Side-chain swaps in a nanobody against a bacterial DUF4242 protein

The nanobody covered a mixed surface on a bacterial DUF4242 domain-containing protein: two loops bearing hydrophobic side chains, flanked by helices and a short strand with charged residues. CDR2 lay mainly along the loops and one helix, while CDR3 reached toward the strand.

Target sequence: MPRFIIERNIPQAGDWSDEEADDVTAKSEEVLANLPDVQWQLSYVVDDKLYCVYDAPDAESVNEHARRGGFPADKVSEVRRIIDPTSGGR

Starting nanobody: QWQLVESGGGLVQAGGSLRLSCTASGFTSPPYLTAWYRQTAGNEREWVAFIMIMGFTKYAKSVKGRFTISRDNAKNTVYLQMNSLKPEDTAVYYCATTAKDPGETEDRVYWGQGTPVTVSS

Computed backbone of the complex, before any changes:
């Protein structure tokens, strides 16, 4: 399953209240209900940016989610490999 | 070619109101997020407010309750209604928007030229 990392520049994202974060989550879930091939894994929220992780068949599907939800997609990167502290011990 | 134009700045008495406009043209789709920033001499730009195309808005603490951001999709314009203005609101106001260049698939952030606002006591 292809995995994508989407960077979204959103001012003050790191200062979201719980209610604001819940509203964004609900909008994303609403859009995903009509895109069964797009699976939201998680999003990291930093000061003025989100790093969103999605599994999807292609970048077009990721862009369609962004379009329907009204979310910026400043950079879309396909994950080519995952490494972690255990990778060297294969 | 994209164009992002601010207007509506000027001189106003403390307690007064101004309405700033940020009009976008030349983009292939409506901007997803538009934000207002302001800058005083010798300081970095300070975030003021933003609106996302889906209607989500957020305000800096210093302006919440006095400023309102809104959008007219038909005109591709974002407004900043500034009420109960104070001398400390004096700054050059910039809009910034997240949108695509024609023919591009990823969004980029674009800045306007700025509109000066002066609030006299």
């Amino acid at each position: 399953m292809p995995r994508f990392i989407i960077e979204r520049n959103i001012p003050q994202a790191g200062d979201w209240s719980d209610e604001e974060a819940d509203d964004v989550t609900a909008k994303s879930e609403e859009v995903l209900a009509n895109l069964p091939d797009v699976q939201w894994q998680l999003s990291y929220v930093v000061d003025d940016k989100l790093y969103c992780v999605y599994d999807a068949p292609d970048a077009e599907s990721v862009n369609e989610h962004a379009r329907r939800g009204g979310f910026p997609a400043d950079k879309v990167s396909e994950v080519r490999r995952i490494i972690d502290p255990t990778s060297g011990g294969r | 070619q994209w164009q992002l134009v601010e207007s509506g700045g000027g001189l106003v008495q403390a307690g007064g109101s101004l309405r700033l406009s940020c009009t976008a043209s030349g983009f292939t789709s409506p901007p997803y997020l538009t934000a207002w920033y302001r800058q005083t001499a010798g300081n970095e730009r300070e975030w003021v407010a933003f609106i996302m195309i889906m209607g989500f808005t957020k305000y800096a603490k210093s302006v919440k309750g006095r400023f309102t951001i809104s959008r007219d999709n038909a005109k591709n314009t974002v407004y900043l209604q500034m009420n109960s203005l104070k001398p400390e609101d004096t700054a050059v106001y910039y809009c910034a928007t997240t949108a695509k260049d024609p023919g591009e698939t990823e969004d980029r952030v674009y800045w306007g030229q700025g509109t000066p606002v002066t609030v006299s006591s």

Numbering is sequential along each chain and follows no antibody scheme. All structures and binding changes were predicted by computer, and none was measured in the lab. Each candidate was made from, and compared with, the working design, meaning the best one so far. Swapped residues always belong to the nanobody, and the residues they touched to the target.

The first candidate was M54->Y/K58->N in CDR2. M54 had touched target K27 and G69, while K58 lay against Q12, D15 and W16 and formed a salt bridge with E20. Predicted affinity rose, and both swaps were kept. Y54 met K27 and F71, whereas N58 only grazed W16 and E20. The new aromatic contact may have outweighed the lost bridge.

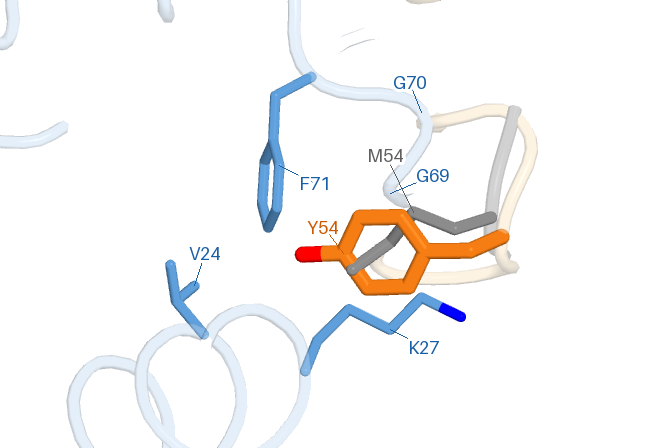
M54->Y near target K27, G69 and F71, with the old side chain gray, the new one orange and target residues blue. In every panel, a dashed line is a polar contact in that particular model; the text goes by what most predictions agree on, which may be fewer bonds.

Y32->S/N58->K/T98->K changed all three CDRs. Y32 had rested on target R67, G70, F71 and P72, while N58 skimmed W16 and E20, and T98 skimmed P72 and D74. This candidate ranked better and became the working design. S32 still reached F71 and P72, K58 regained the E20 bridge, and K98 made a salt bridge with D74 and a hydrogen bond to the N9 backbone. Nanobody K100 also gained a hydrogen bond to target N63. Pairing lysines with the two acids probably contributed.

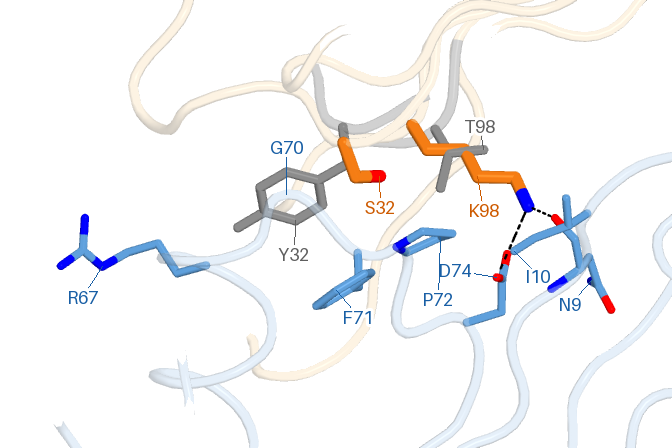
Y32->S/T98->K with target N9, F71, P72 and D74.

In CDR3, T105->L/E106->K replaced a threonine touching target N63 and V76 and a glutamate that lay along D74, K75 and V76, hydrogen bonded to the V76 backbone. Predicted affinity fell. L105 met E60 and N63, but K106 made only glancing contacts. Lysine cannot accept a hydrogen bond as a carboxylate does, and target K75 may have repelled it.

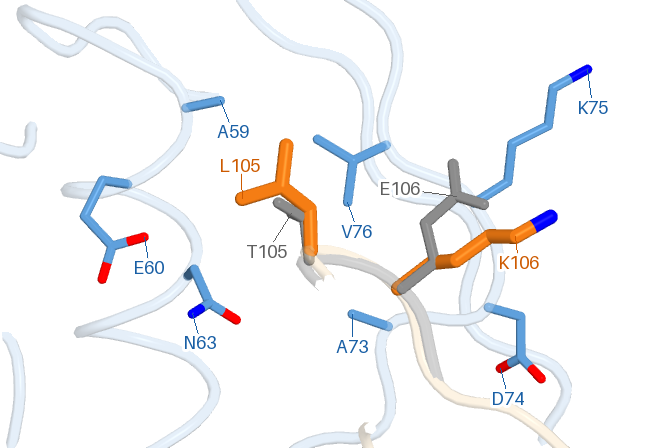
T105->L/E106->K with target E60, N63, K75 and V76.

M52->I/F56->R/K98->F altered M52, beside target I10 and P72; F56, against W16, E20 and V24; and K98, the partner of N9 and D74. It ranked far worse. The nanobody could not be placed reliably, so no new contacts could be read. Losing the ring at 56 or the charge at 98 were both plausible causes.

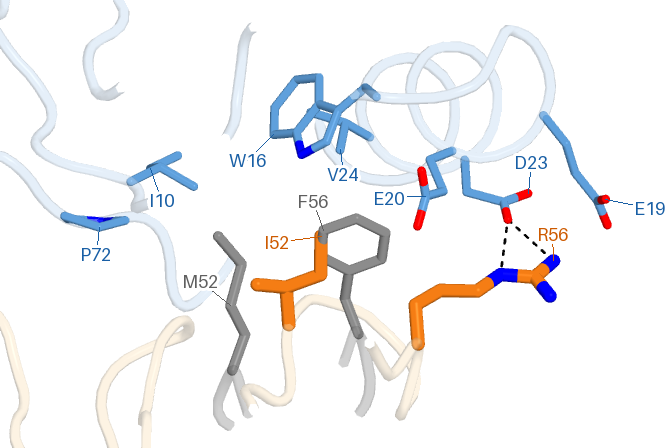
F56->R/M52->I with target I10, W16, E20, V24 and P72.

Next came L33->V/K58->A/T105->G. L33 in CDR1 had touched target I10, K58 had met D15 and W16 and bridged to E20, and T105 had contacted N63 and V76. Predicted affinity was much lower, and no dependable binding arrangement emerged. Shortening all three side chains may have removed too much contact at once.

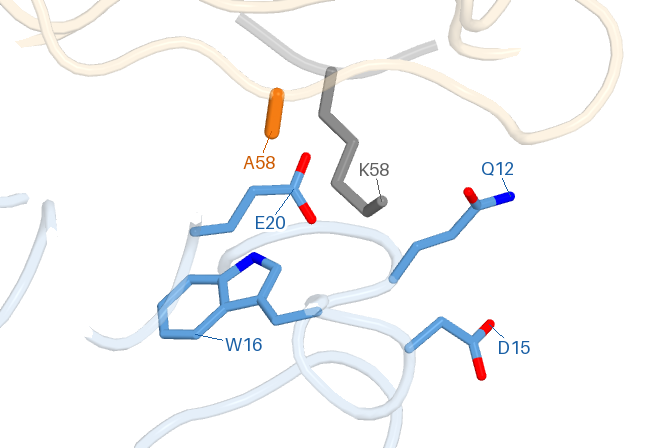
K58->A with target Q12, D15, W16 and E20.

M52->L/E106->D exchanged the methionine by target I10 and P72 and shortened the acid bonded to the V76 backbone. The pair was expected to help and was carried forward. L52 only brushed G70 and P72, while D106 kept the V76 bond. Target N63 gained a hydrogen bond from the nanobody's T105 backbone and lost one from K100. The shorter acid may have settled CDR3 differently, though neither swap was tested alone.

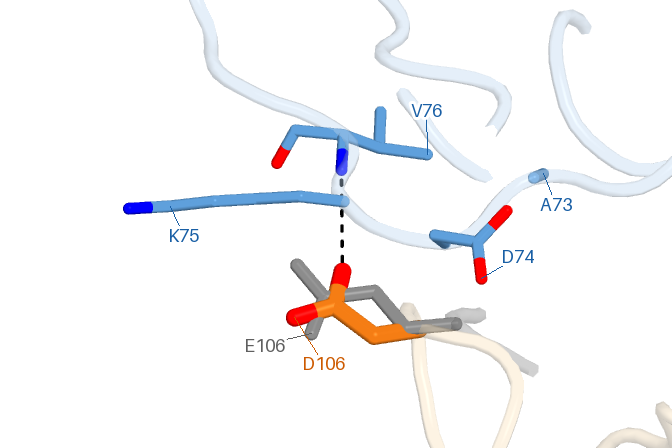
E106->D with target D74, K75 and V76.

S32->G/K58->R/K98->S involved the serine against target F71 and P72 and the lysines paired with E20 and D74. The candidate ranked worse. R58 preserved the E20 bridge, but G32 and S98 hardly reached the target. Losing the links to N9 and D74 was a likely cost, along with the reduced contact at 32.

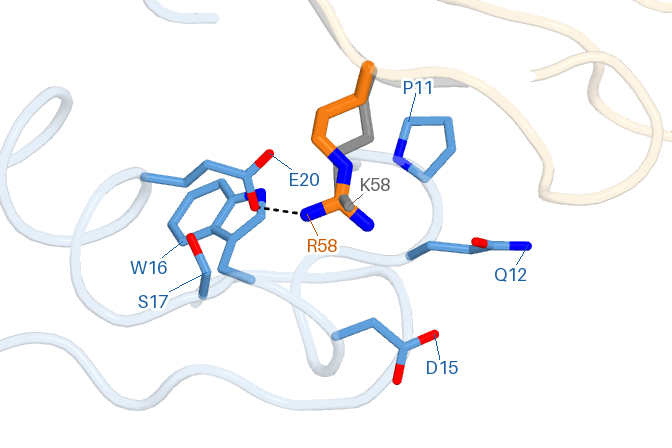
K58->R with target D15, W16 and E20.

Before Y54->M/K100->R/D106->E, Y54 touched target K27, K100 touched N63, and D106 held the V76 backbone. Predicted affinity fell sharply. M54 met K27 and F71, R100 made only light contacts, and E106 kept the V76 bond, while nanobody T105 lost its backbone bond to N63. CDR3 may have shifted, but these modest changes did not explain so large a drop.

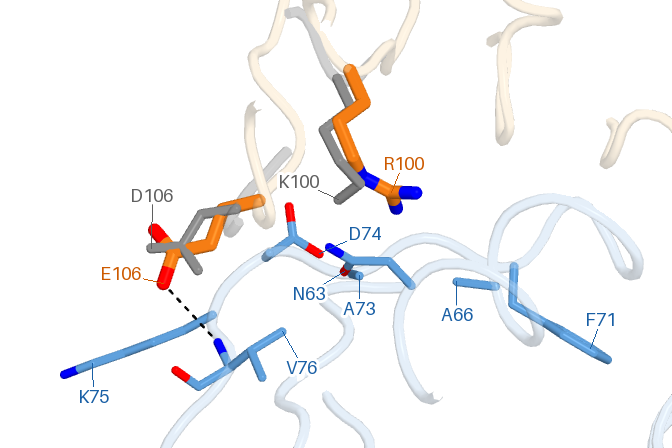
D106->E/K100->R with target N63, K75 and V76.

D101->E/D107->E lengthened two CDR3 acids. D101 had no lasting target contact, and D107 was hydrogen bonded to the backbone of target A73, close to the like charge of D74. The result ranked far worse. E101 still found no steady partner, and E107 kept the A73 bonds and added P72. The bond from nanobody T105 to N63 disappeared again; otherwise the contacts offered little explanation.

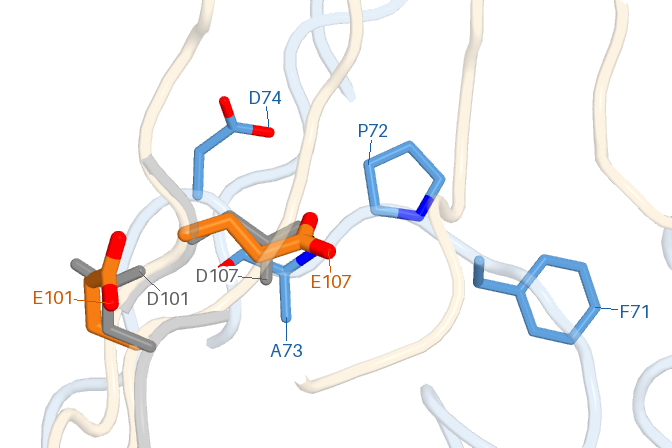
D107->E/D101->E with target P72, A73 and D74.

In CDR2, F50->H/L52->F/I53->V changed F50, which rested on target I10 and P11; L52, loosely beside G70 and P72; and I53, against G70. These swaps were expected to hurt. H50 retained only P11, F52 reached I10 and P72, and V53 stayed by G70. The more polar histidine may have suited this hydrophobic patch less well.

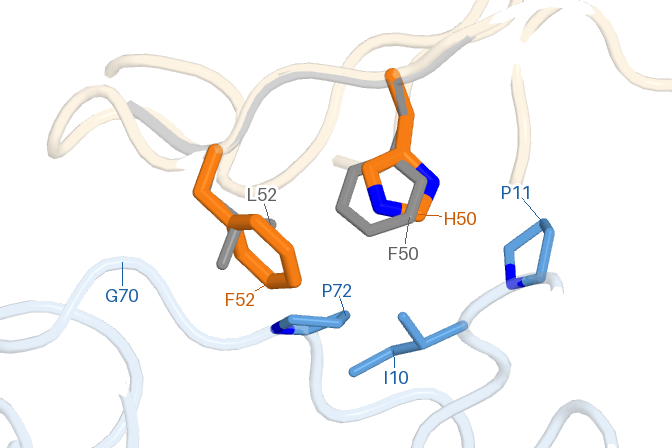
F50->H/L52->F with target I10, P11, G70 and P72.

Y54->F/K100->I/D107->Y replaced the residues facing target K27, N63 and A73, respectively. Predicted affinity was far lower, and the modelled complex was too uncertain to interpret. Two largely hydrophobic replacements in CDR3 may have been a poor match for the N63 amide and the A73 backbone.

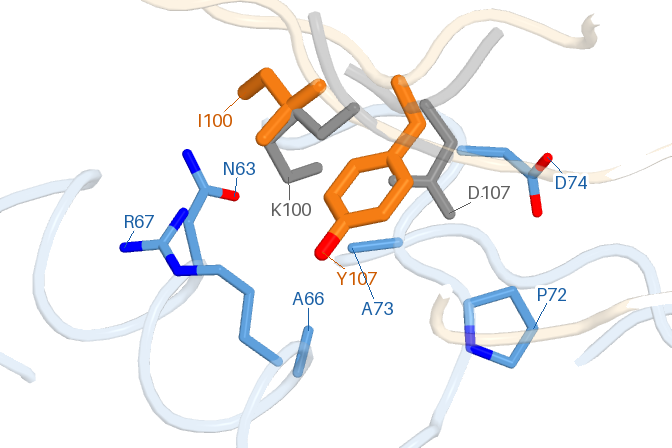
D107->Y/K100->I with target N63, A73 and D74.

I53->G/K100->R/D107->E removed the side chain against target G70 and changed those at N63 and A73. Predicted affinity rose, making this the working design. G53 formed a backbone-to-backbone hydrogen bond with G70, R100 bonded to N63, and E107 held A73 while touching P72. R100 and E107 had each appeared in a much poorer candidate, so context evidently mattered. Glycine may have let CDR2 approach more closely.

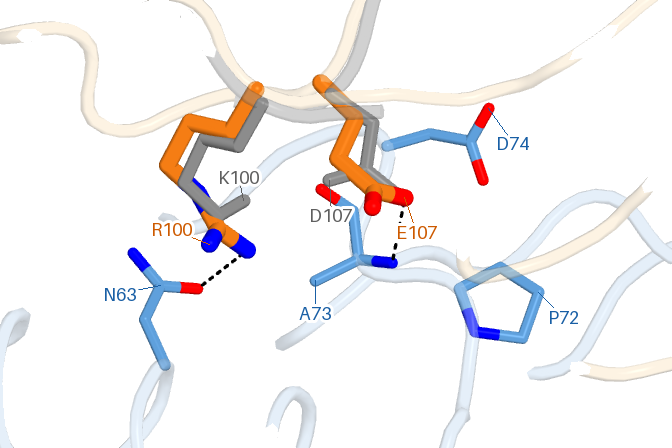
D107->E/K100->R with target N63, P72, A73 and D74.

K58->N/K98->Y exchanged the lysines bridged to target E20 and D74. It ranked far worse. N58 scarcely reached W16 and E20, and Y98 touched D74 with neither the bridge nor the N9 bond. Since N58 had been tolerated in the first candidate, the likelier cause was losing K98, or both charges together.

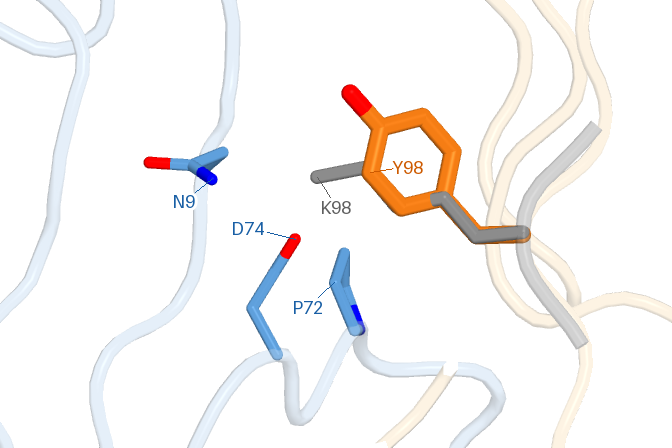
K98->Y with target N9, P72 and D74.

R100->T/E107->I replaced two residues hydrogen bonded to target N63 and A73. Predicted affinity dropped steeply. T100 had no stable contact, I107 touched A73 without bonding to it, and nanobody T105 lost its hold on N63 and V76. The pattern suggested a wider loosening of CDR3.

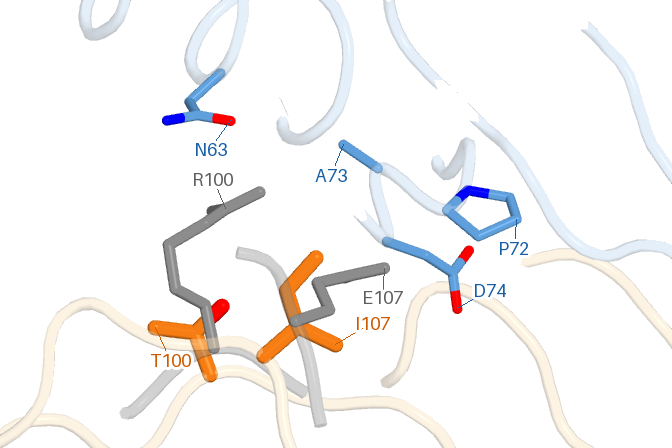
E107->I/R100->T with target N63, P72 and A73.

Y54->F/E107->D removed the hydroxyl from the ring against target K27, G69 and F71 and shortened the acid at P72 and A73. Predicted affinity was lower. Both positions kept their partners, and F54 added V24, but nanobody R100 lost its N63 bond and T105 its V76 contact. The cost may therefore have been indirect.

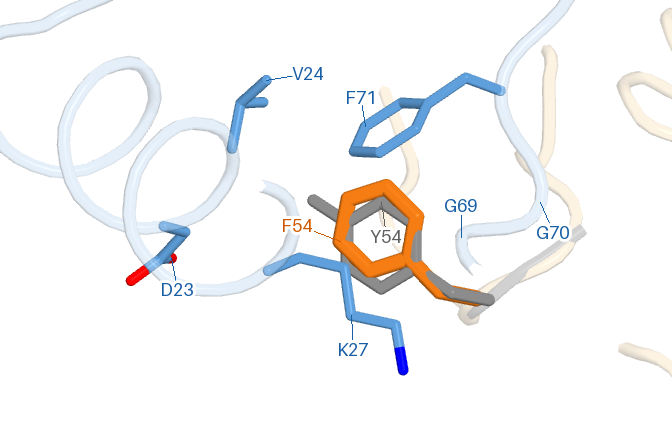
Y54->F with target V24, K27, G69 and F71.

Y54->L/F56->P replaced two CDR2 aromatics, one against target K27, G69 and F71 and the other against W16, E20 and V24. The candidate ranked far worse, with no trustworthy placement on the target. Losing both rings probably stripped away hydrophobic contact, and proline may also have distorted the backbone.

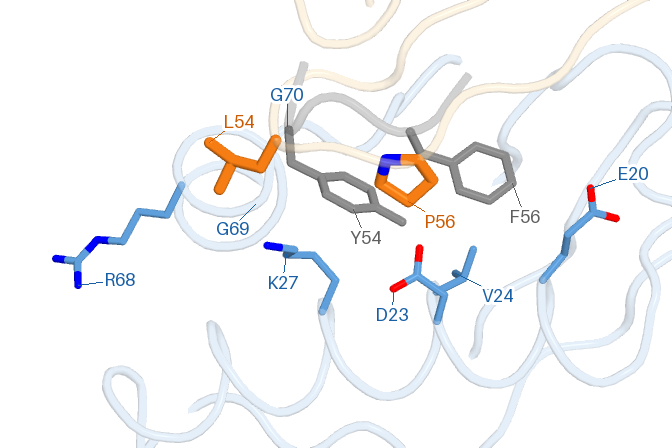
Y54->L/F56->P with target E20, V24, K27 and G69.

The best design overall came from the twelfth candidate and ranked far better than the start. It carried Y32->S/M52->L/I53->G/M54->Y/T98->K/K100->R/E106->D/D107->E, and its interface was predicted with confidence.

Final nanobody: QWQLVESGGGLVQAGGSLRLSCTASGFTSPPSLTAWYRQTAGNEREWVAFILGYGFTKYAKSVKGRFTISRDNAKNTVYLQMNSLKPEDTAVYYCATKARDPGETDERVYWGQGTPVTVSS

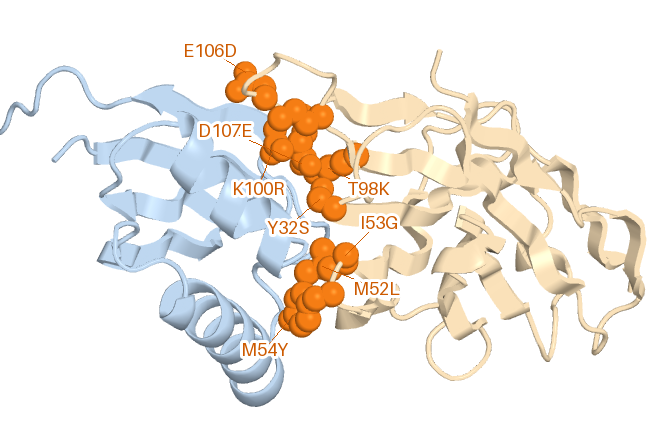
The whole final complex, with the target pale blue, the nanobody pale orange and side chains that differ from the start as orange spheres.

Because swaps always came in groups, the preferences at single positions remained inferences. On the CDR2 side, the predictions favored aromatics: framework W47 and nearby F50 over the target loop from I10 to Q12, Y54 against K27 and F71, and F56 against W16 and V24. Small residues were accommodated at nanobody positions 32 and 53, with G53 bonding to the target's G70 backbone. Lysines at 58 and 98 matched target E20 and D74.

Further along CDR3, the predictions favored hydrogen bonding: R100 and the T105 backbone to target N63, a short acid at 106 to V76, and an acid at 107 to A73, its preferred length apparently depending on the other swaps. They disfavored combinations that removed the aromatic ring at 56 or the lysine at 98, put histidine at 50 or a positive charge at 106, or placed uncharged residues at both 100 and 107.